The target is competence protein ComGF from Enterococcaceae, part of the machinery that bacteria use to take up DNA.

Target sequence: MALSLTMGLLLFVTPFIKQVNGIWQVQKDASYLEIQIGKQQLEYEIKELTLVEVQPSQLIYKKIGADKEDKIIFDLYKDTLRKQPGFHPIIVGLKTANFIEHDRMIEMNLETEKGERYVYFLQK

The site combines a helical face with neighbouring strands and loops, and mixes charged, polar and hydrophobic side chains. The binder is a 66-residue minibinder with three helices.

Starting sequence: DPEAFRKAIRFANAAKYYIRLYKRLKEADEDEYEELMEDMAEVKEAMEENGSPEMVEAFFDFLASQ

Folding the sequences together gives this model.
């Protein structure tokens, strides 16, 4: 039991460091794949949240049943779309991010630092 | 476990961004240095919130070895 737990912990750390080393070796801007993964993560983050407001530069949510003052905000800070409170990066390497509210969906327009443009639709 | 998966992704993304900031810090001028340090501190807090102490320690040991 104790040895198995120890080996499990070591295996998690070792695969993690291998991934970190891979990231360290590759210095590239956001790619299509990375943007798609980030969009999926954003959808996953908002899945259990309630939309409060869409502004051109940010999305404002709250936890289900929480007061409006306990806001969860997604905005572009420098080159990173992040989740607040705190600093939780979602998509790195962006030049612009803007949001347009529609009846059933939110339109997310992204432009990377290389000038690539992506349009996604998020469920409210 | 969906929550463990969310935390793992949050940790991985924070670590990736920390590496980006860390590399930029090595080339930062005086105006940029303080902002980068503040951003890195906040991203580190996100890592600590979402990762085990062992993974956080291993990550920073790796950075120190680079």
């Amino acid at each position: 039991m104790a040895l198995s737990l120890t080996m499990g912990l070591l295996l998690f750390v070792t695969p993690f460091i291998k991934q970190v080393n891979g990231i360290w070796q590759v210095q590239k801007d956001a790619s299509y794949l990375e943007i798609q993964i980030g969009k999926q993560q954003l959808e996953y983050e908002i899945k259990e949240l309630t939309l409060v407001e869409v502004q051109p530069s940010q999305l404002i949510y709250k936890k289900i049943g929480a007061d409006k003052e306990d806001k969860i905000i997604f905005d572009l800070y420098k080159d990173t779309l992040r989740k607040q409170p705190g600093f939780h990066p979602i998509i790195v390497g962006l030049k612009t991010a803007n949001f347009i509210e529609h009846d059933r969906m939110i339109e997310m327009n992204l432009e990377t630092e290389k000038g690539e443009r992506y349009v996604y639709f998020l469920q409210k | 476990d969906p929550e463990a998966f969310r935390k793992a992704i949050r940790f991985a993304n924070a670590a990736k961004y920390y590496i980006r900031l860390y590399k930029r810090l090595k080339e930062a001028d005086e105006d940029e240095y303080e902002e980068l340090m503040e951003d890195m501190a906040e991203v580190k807090e996100a890592m600590e919130e979402n990762g085990s102490p062992e993974m956080v320690e291993a990550f920073f040991d790796f950075l120190a070895s680079q």

At the outset, binder helix 1 runs past target Q41, Y44, E45 and D79, helix 2 meets target Y77, K78 and F87, and helix 3 lies against the target stretch from F16 to W24. All structures here are computed, and each effect rests on a prediction model's assessment of the interface, not on a measurement.

Round 1 combines E35->L in binder helix 2 with A58->G in helix 3, and is predicted to weaken binding. In the parent, the best design so far, E35 forms a salt bridge with target K78 and A58 rests against target I17. The model cannot place the variant reliably. Losing the charge could matter, as could glycine's tendency to loosen helices, but the effects cannot be separated.

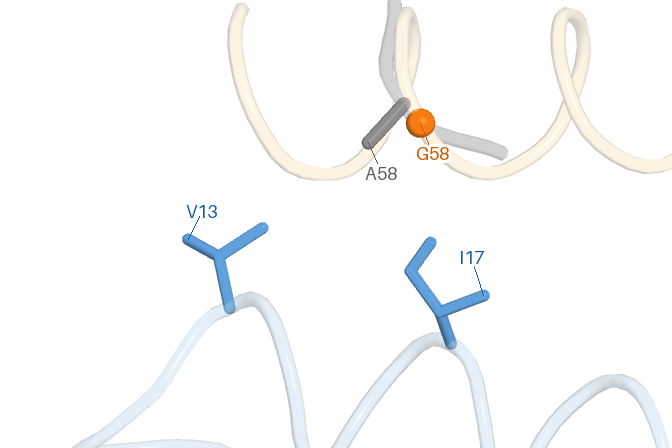
A58->G beside target V13 and I17, with the old side chain gray, the new one orange and target residues blue. Dashes in these pictures mark polar contacts in a single prediction; the text follows the consensus of the predictions, so the two can differ.

Round 2 makes P2->E and I19->T in helix 1, a pair predicted to strengthen binding greatly. Proline had no lasting contact, whereas E2 lies against target Y44 and pairs with target K47. T19 gives up isoleucine's contacts with target I23 and W24. The binder shifts, and its R6 gains hydrogen bonds to target Q41. Either substitution could drive this reseating, and both enter the new parent.

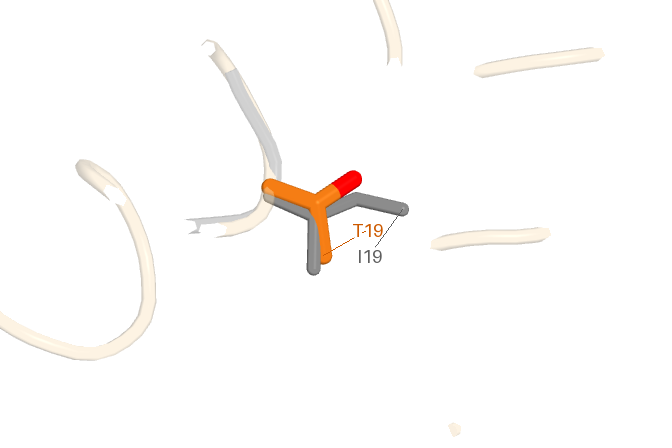
I19->T, with the old binder overlaid on the new pose and no target residue near enough to draw.

Round 3 tries A12->N and R20->M in helix 1. By the model, the variant is far less likely to bind. Position 12 only grazes the target in either form. M20 keeps arginine's contact with target V92 but loses the salt bridges to target D79 and E113, and the pose moves. The missing charge is a plausible cause, though it is not tested alone. Neither substitution is kept.

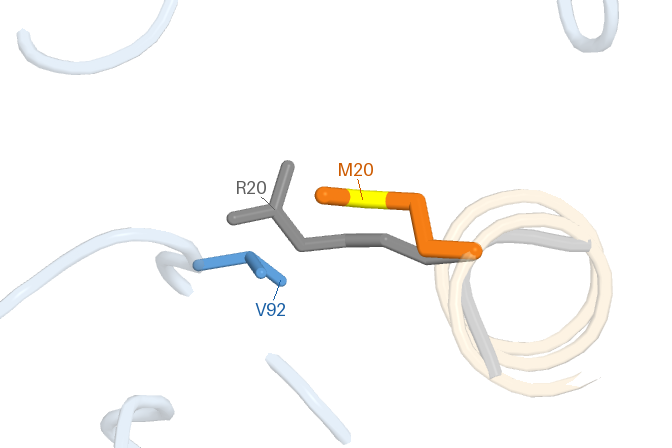
R20->M beside target V92, with the old binder overlaid on the new pose.

Round 4, R6->M in helix 1, is predicted to be harmful. Methionine still lies against target Q41 and Y44 but loses the hydrogen bonds to Q41, which binder N13 engages as the pose shifts. This polar stretch, next to the target's acidic E45, may suit a positive side chain better than a greasy one. The parent stands.

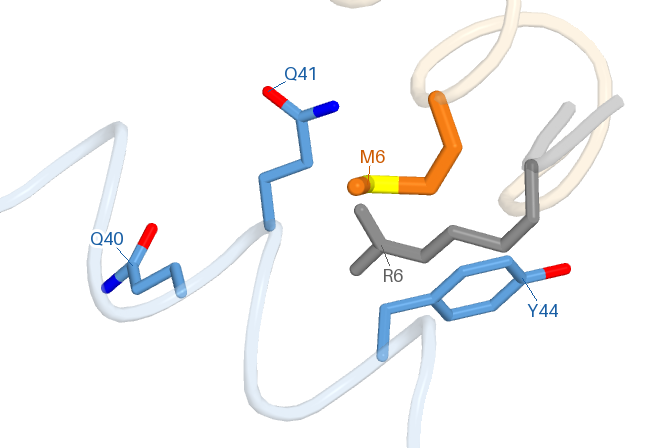
R6->M among target Q40, Q41 and Y44.

Round 5 makes F5->A in helix 1, which is predicted to weaken binding sharply. F5 only brushes target T6 and alanine has no steady partner, so direct contacts explain little. However, the binder moves, losing the links from its E2 to target K47 and the hydrogen bonds from its R6 to target Q41. The ring may help seat the helix, and it stays.

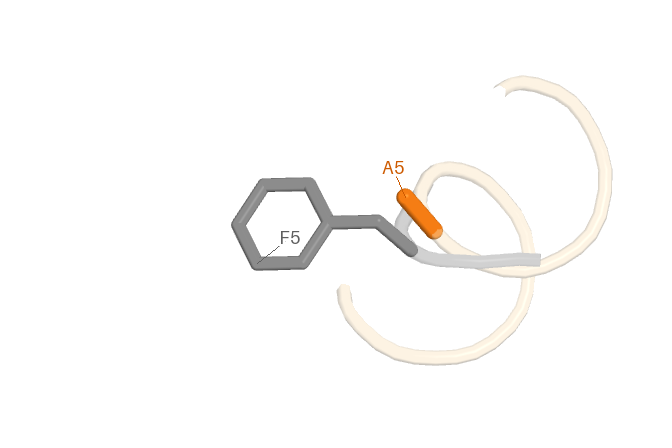
F5->A, with the old binder overlaid on the new pose and no target residue within drawing range.

In round 6, N50->L in helix 2 makes the design less likely to bind, by the model. Both side chains merely skim target H88. Elsewhere, binder R10 gains a hydrogen bond to that histidine and binder E54 meets target L10. These contacts do not explain the decline, and the parent keeps N50.

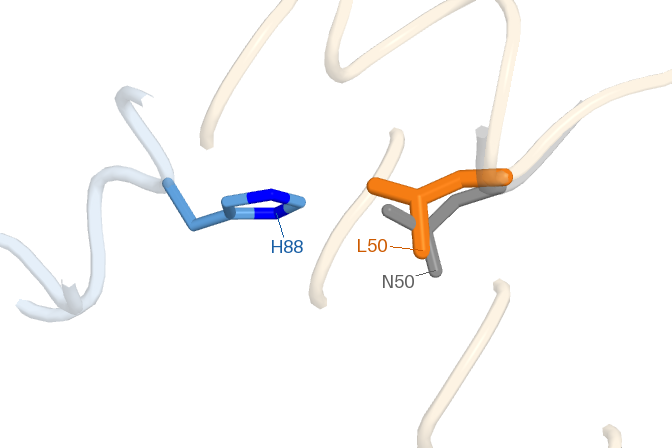
N50->L near target H88, with the old binder overlaid on the new pose.

Round 7 makes Y17->A in helix 1, which is predicted to be helpful. The tyrosine hydrogen-bonds to target D79 and touches target T80, F87, P89 and V92, while alanine reaches only P89. The binder resettles, losing its salt bridge to target K47 but bringing its R20 against target D79 and its R24 against target K78. Perhaps the bulky ring held the arginines off this loop, so even a well-connected residue can be a liability. A17 joins the parent.

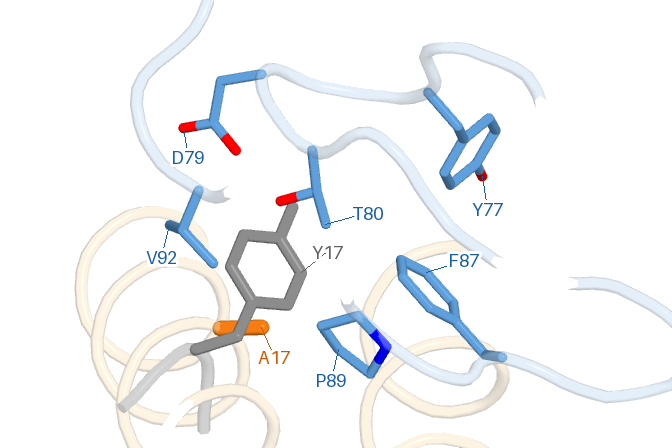
Y17->A among target Y77, D79, T80, F87, P89 and V92.

Round 8 applies R6->M to the new parent and is predicted to weaken binding. Packing against target Q41 and Y44 again survives while the hydrogen bond goes. Binder N13 bonds to Q41 and binder E2 regains target K47, but these gains apparently cannot replace the arginine, which is retained.

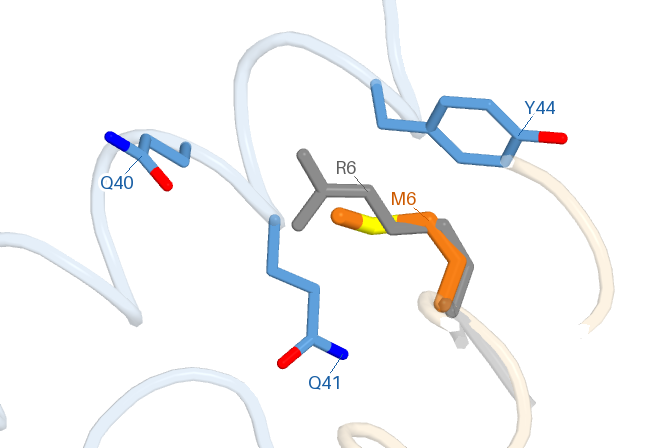
R6->M beside target Q40, Q41 and Y44.

Round 9 pairs I9->A in helix 1 with E35->Q in helix 2, and is predicted to be very harmful. Alanine hardly reaches target Q41, where isoleucine fitted closely. Neutral Q35 loses glutamate's salt bridge to target K78 and its hydrogen bond to target Y77. Either loss could be responsible, and both substitutions are dropped.

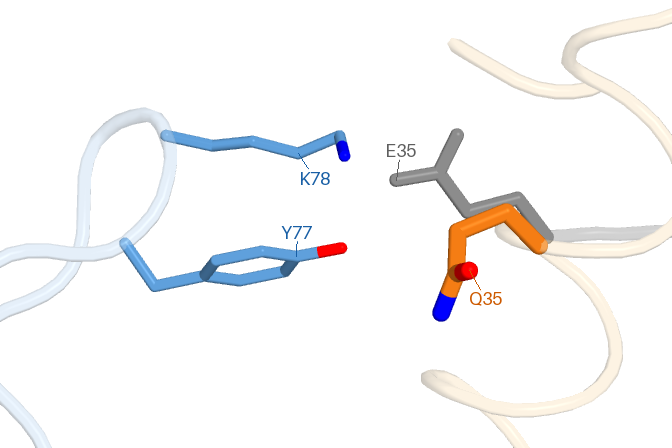
E35->Q beside target Y77 and K78.

Round 10, N13->A in helix 1, is predicted to be harmless, with no clear gain. Alanine keeps the contact with target P89 but cannot hydrogen-bond to the backbone of target I90. Binder A14 and V43 now also touch P89, which may compensate, or the bond may be worth little. The parent is unchanged.

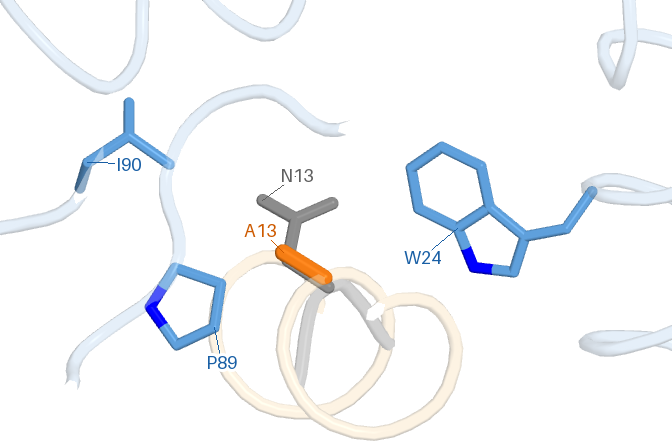
N13->A with target W24, P89 and I90, the old binder overlaid on the new pose.

Round 11 introduces R6->E in helix 1, leaving the design far less likely to bind, by the model. Glutamate still hydrogen-bonds to target Q41 and touches target Y44, though it no longer packs against Q41 and the pose shifts. A hydrogen bond alone thus seems insufficient. The order of arginine, methionine, then glutamate suggests a preference for positive charge near target E45. R6 stays.

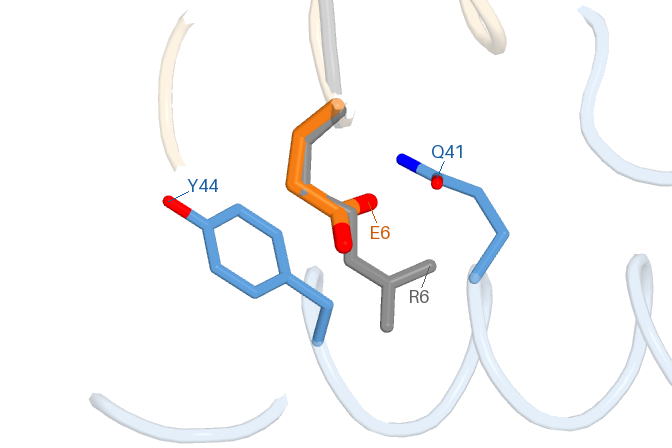
R6->E beside target Q41 and Y44, with the old binder overlaid on the new pose.

In round 12, K16->W in helix 1 is predicted to weaken binding greatly. Tryptophan keeps lysine's contact with target V92 and adds target E34. Yet the binder moves, breaking the bond from its E3 to target Y44 and the salt bridge from its R24 to target D79. The rigid ring may be too large here, and it is not kept.

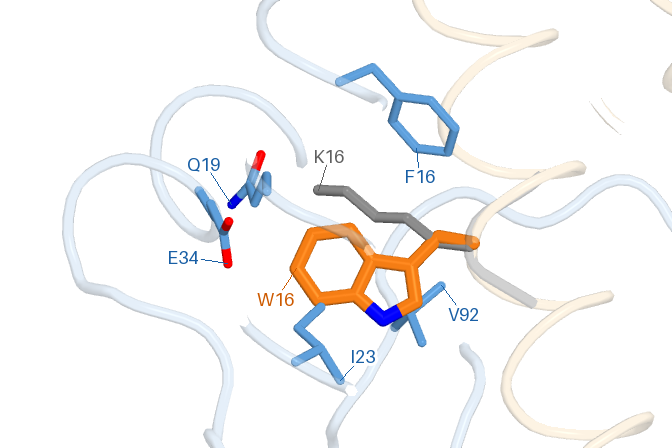
K16->W with target F16, Q19, I23, E34 and V92, the old binder overlaid on the new pose.

Round 13 combines R6->M and R20->Q in helix 1, and is predicted to be harmful. M6 touches target Y44 but leaves Q41. Q20 loses the salt bridges to target D79 and E113, and binder R24 also loses its pairing with D79. Since R6->M is unfavourable alone, the share due to R20->Q is unclear. The parent keeps both arginines.

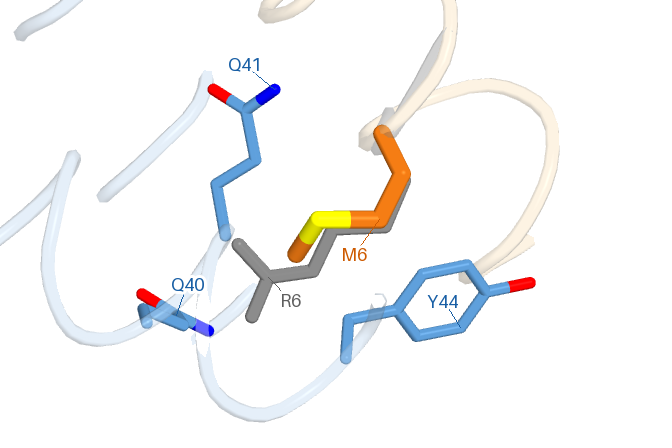
R6->M near target Q40, Q41 and Y44, with the old binder overlaid on the new pose.

Round 14 makes E35->Y in helix 2, and the model finds the variant less likely to bind. Glutamate's links to target Y77 and K78 vanish, and tyrosine finds no stable partner. Binder R24 now has the like charge of K78 close by, suggesting that E35 also buffers these positive groups. E35 remains.

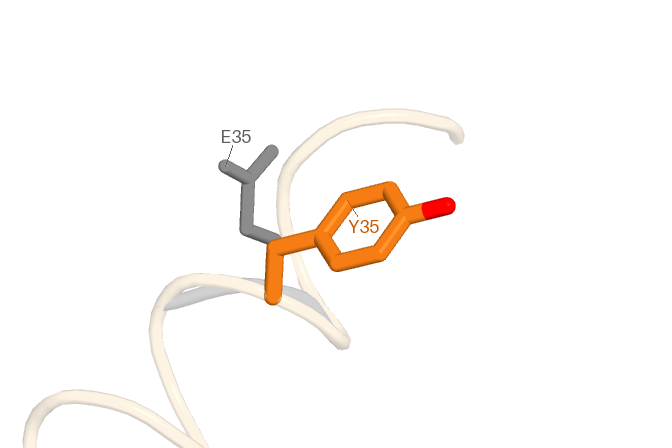
E35->Y, with the old binder overlaid on the new pose and no target residue close enough to show.

Round 15, V43->E in helix 2, is predicted to be very harmful. Valine sits against target F87, while the variant has no dependable pose from which to read contacts. Burying a carboxylate against that nonpolar ring would probably be costly. The parent keeps valine.

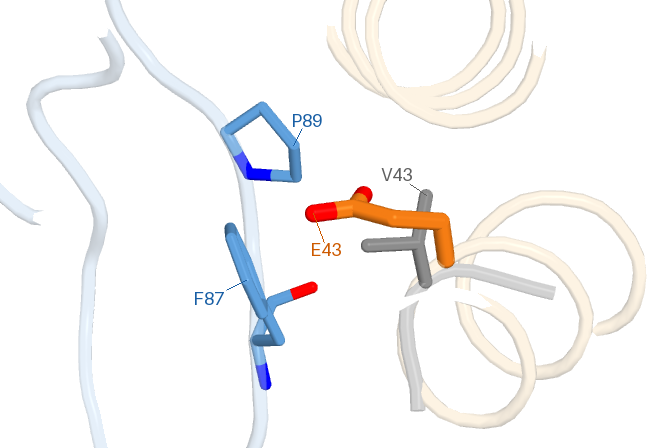
V43->E near target F87 and P89, with the variant overlaid on the earlier pose.

Round 16 joins R10->K in helix 1 with D39->W in helix 2, and is predicted to weaken binding. K10 preserves the salt bridge to target E45. W39 still touches target Y77 and F87 and adds R82, but loses aspartate's hydrogen bond to Y77 and salt bridge to target K78. The pose shifts, and helix 1 sheds contacts with target Q41 and Y44. Tryptophan is the likelier cause, though it is not isolated, and neither substitution is kept.

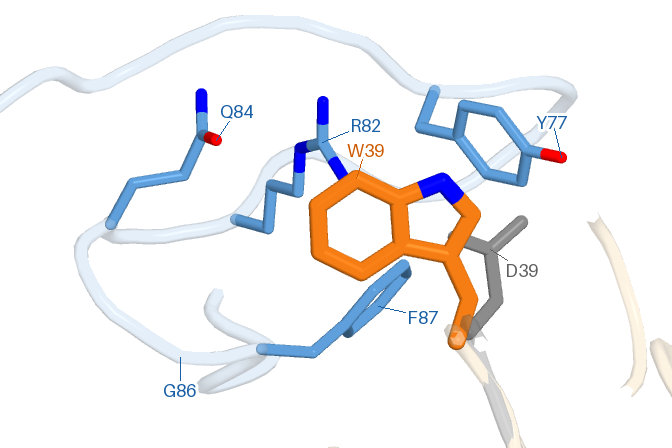
D39->W with target Y77, R82, Q84, G86 and F87, the old binder overlaid on the new pose.

The best design carries P2->E, Y17->A and I19->T. It has a confidently modelled interface and is predicted to bind far better than the starting design.

Final sequence: DEEAFRKAIRFANAAKAYTRLYKRLKEADEDEYEELMEDMAEVKEAMEENGSPEMVEAFFDFLASQ

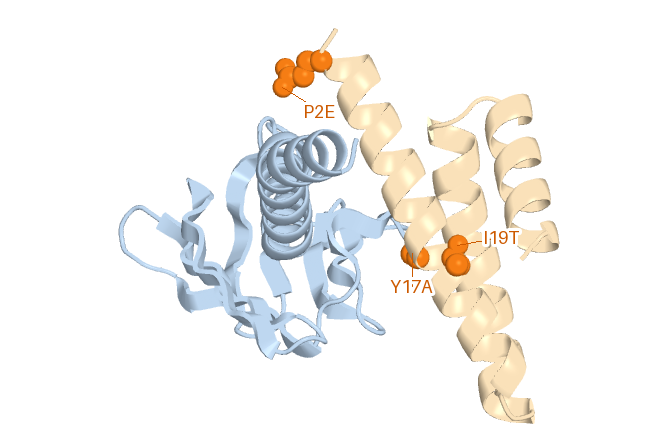
The final complex, with the target pale blue, the binder pale orange and side chains that differ from the start as orange spheres.

The predictions favor an interface carried by binder helices 1 and 2. Against target Q41, Y44 and E45, they favor arginine at binder position 6, accompanied by E2, E3, a hydrophobic I9 and a positive residue at 10. Further along, binder R20 and R24 meet target D79, with R20 also reaching target E113. On helix 2, acidic residues at 35 and 39 complement target Y77 and K78, with the clearer evidence at 35, and a compact nonpolar residue at 43 suits target F87.

The model also prefers a small residue at binder position 17, facing target P89, and accepts alanine at 13. It disfavors neutralizing or reversing the charge at binder position 6, trimming F5, putting leucine at 50, adding a large aromatic at 16 or 35, and placing an acid at 43. Overall, it favors matched charges and side chains sized to let the helices settle over simply adding contacts.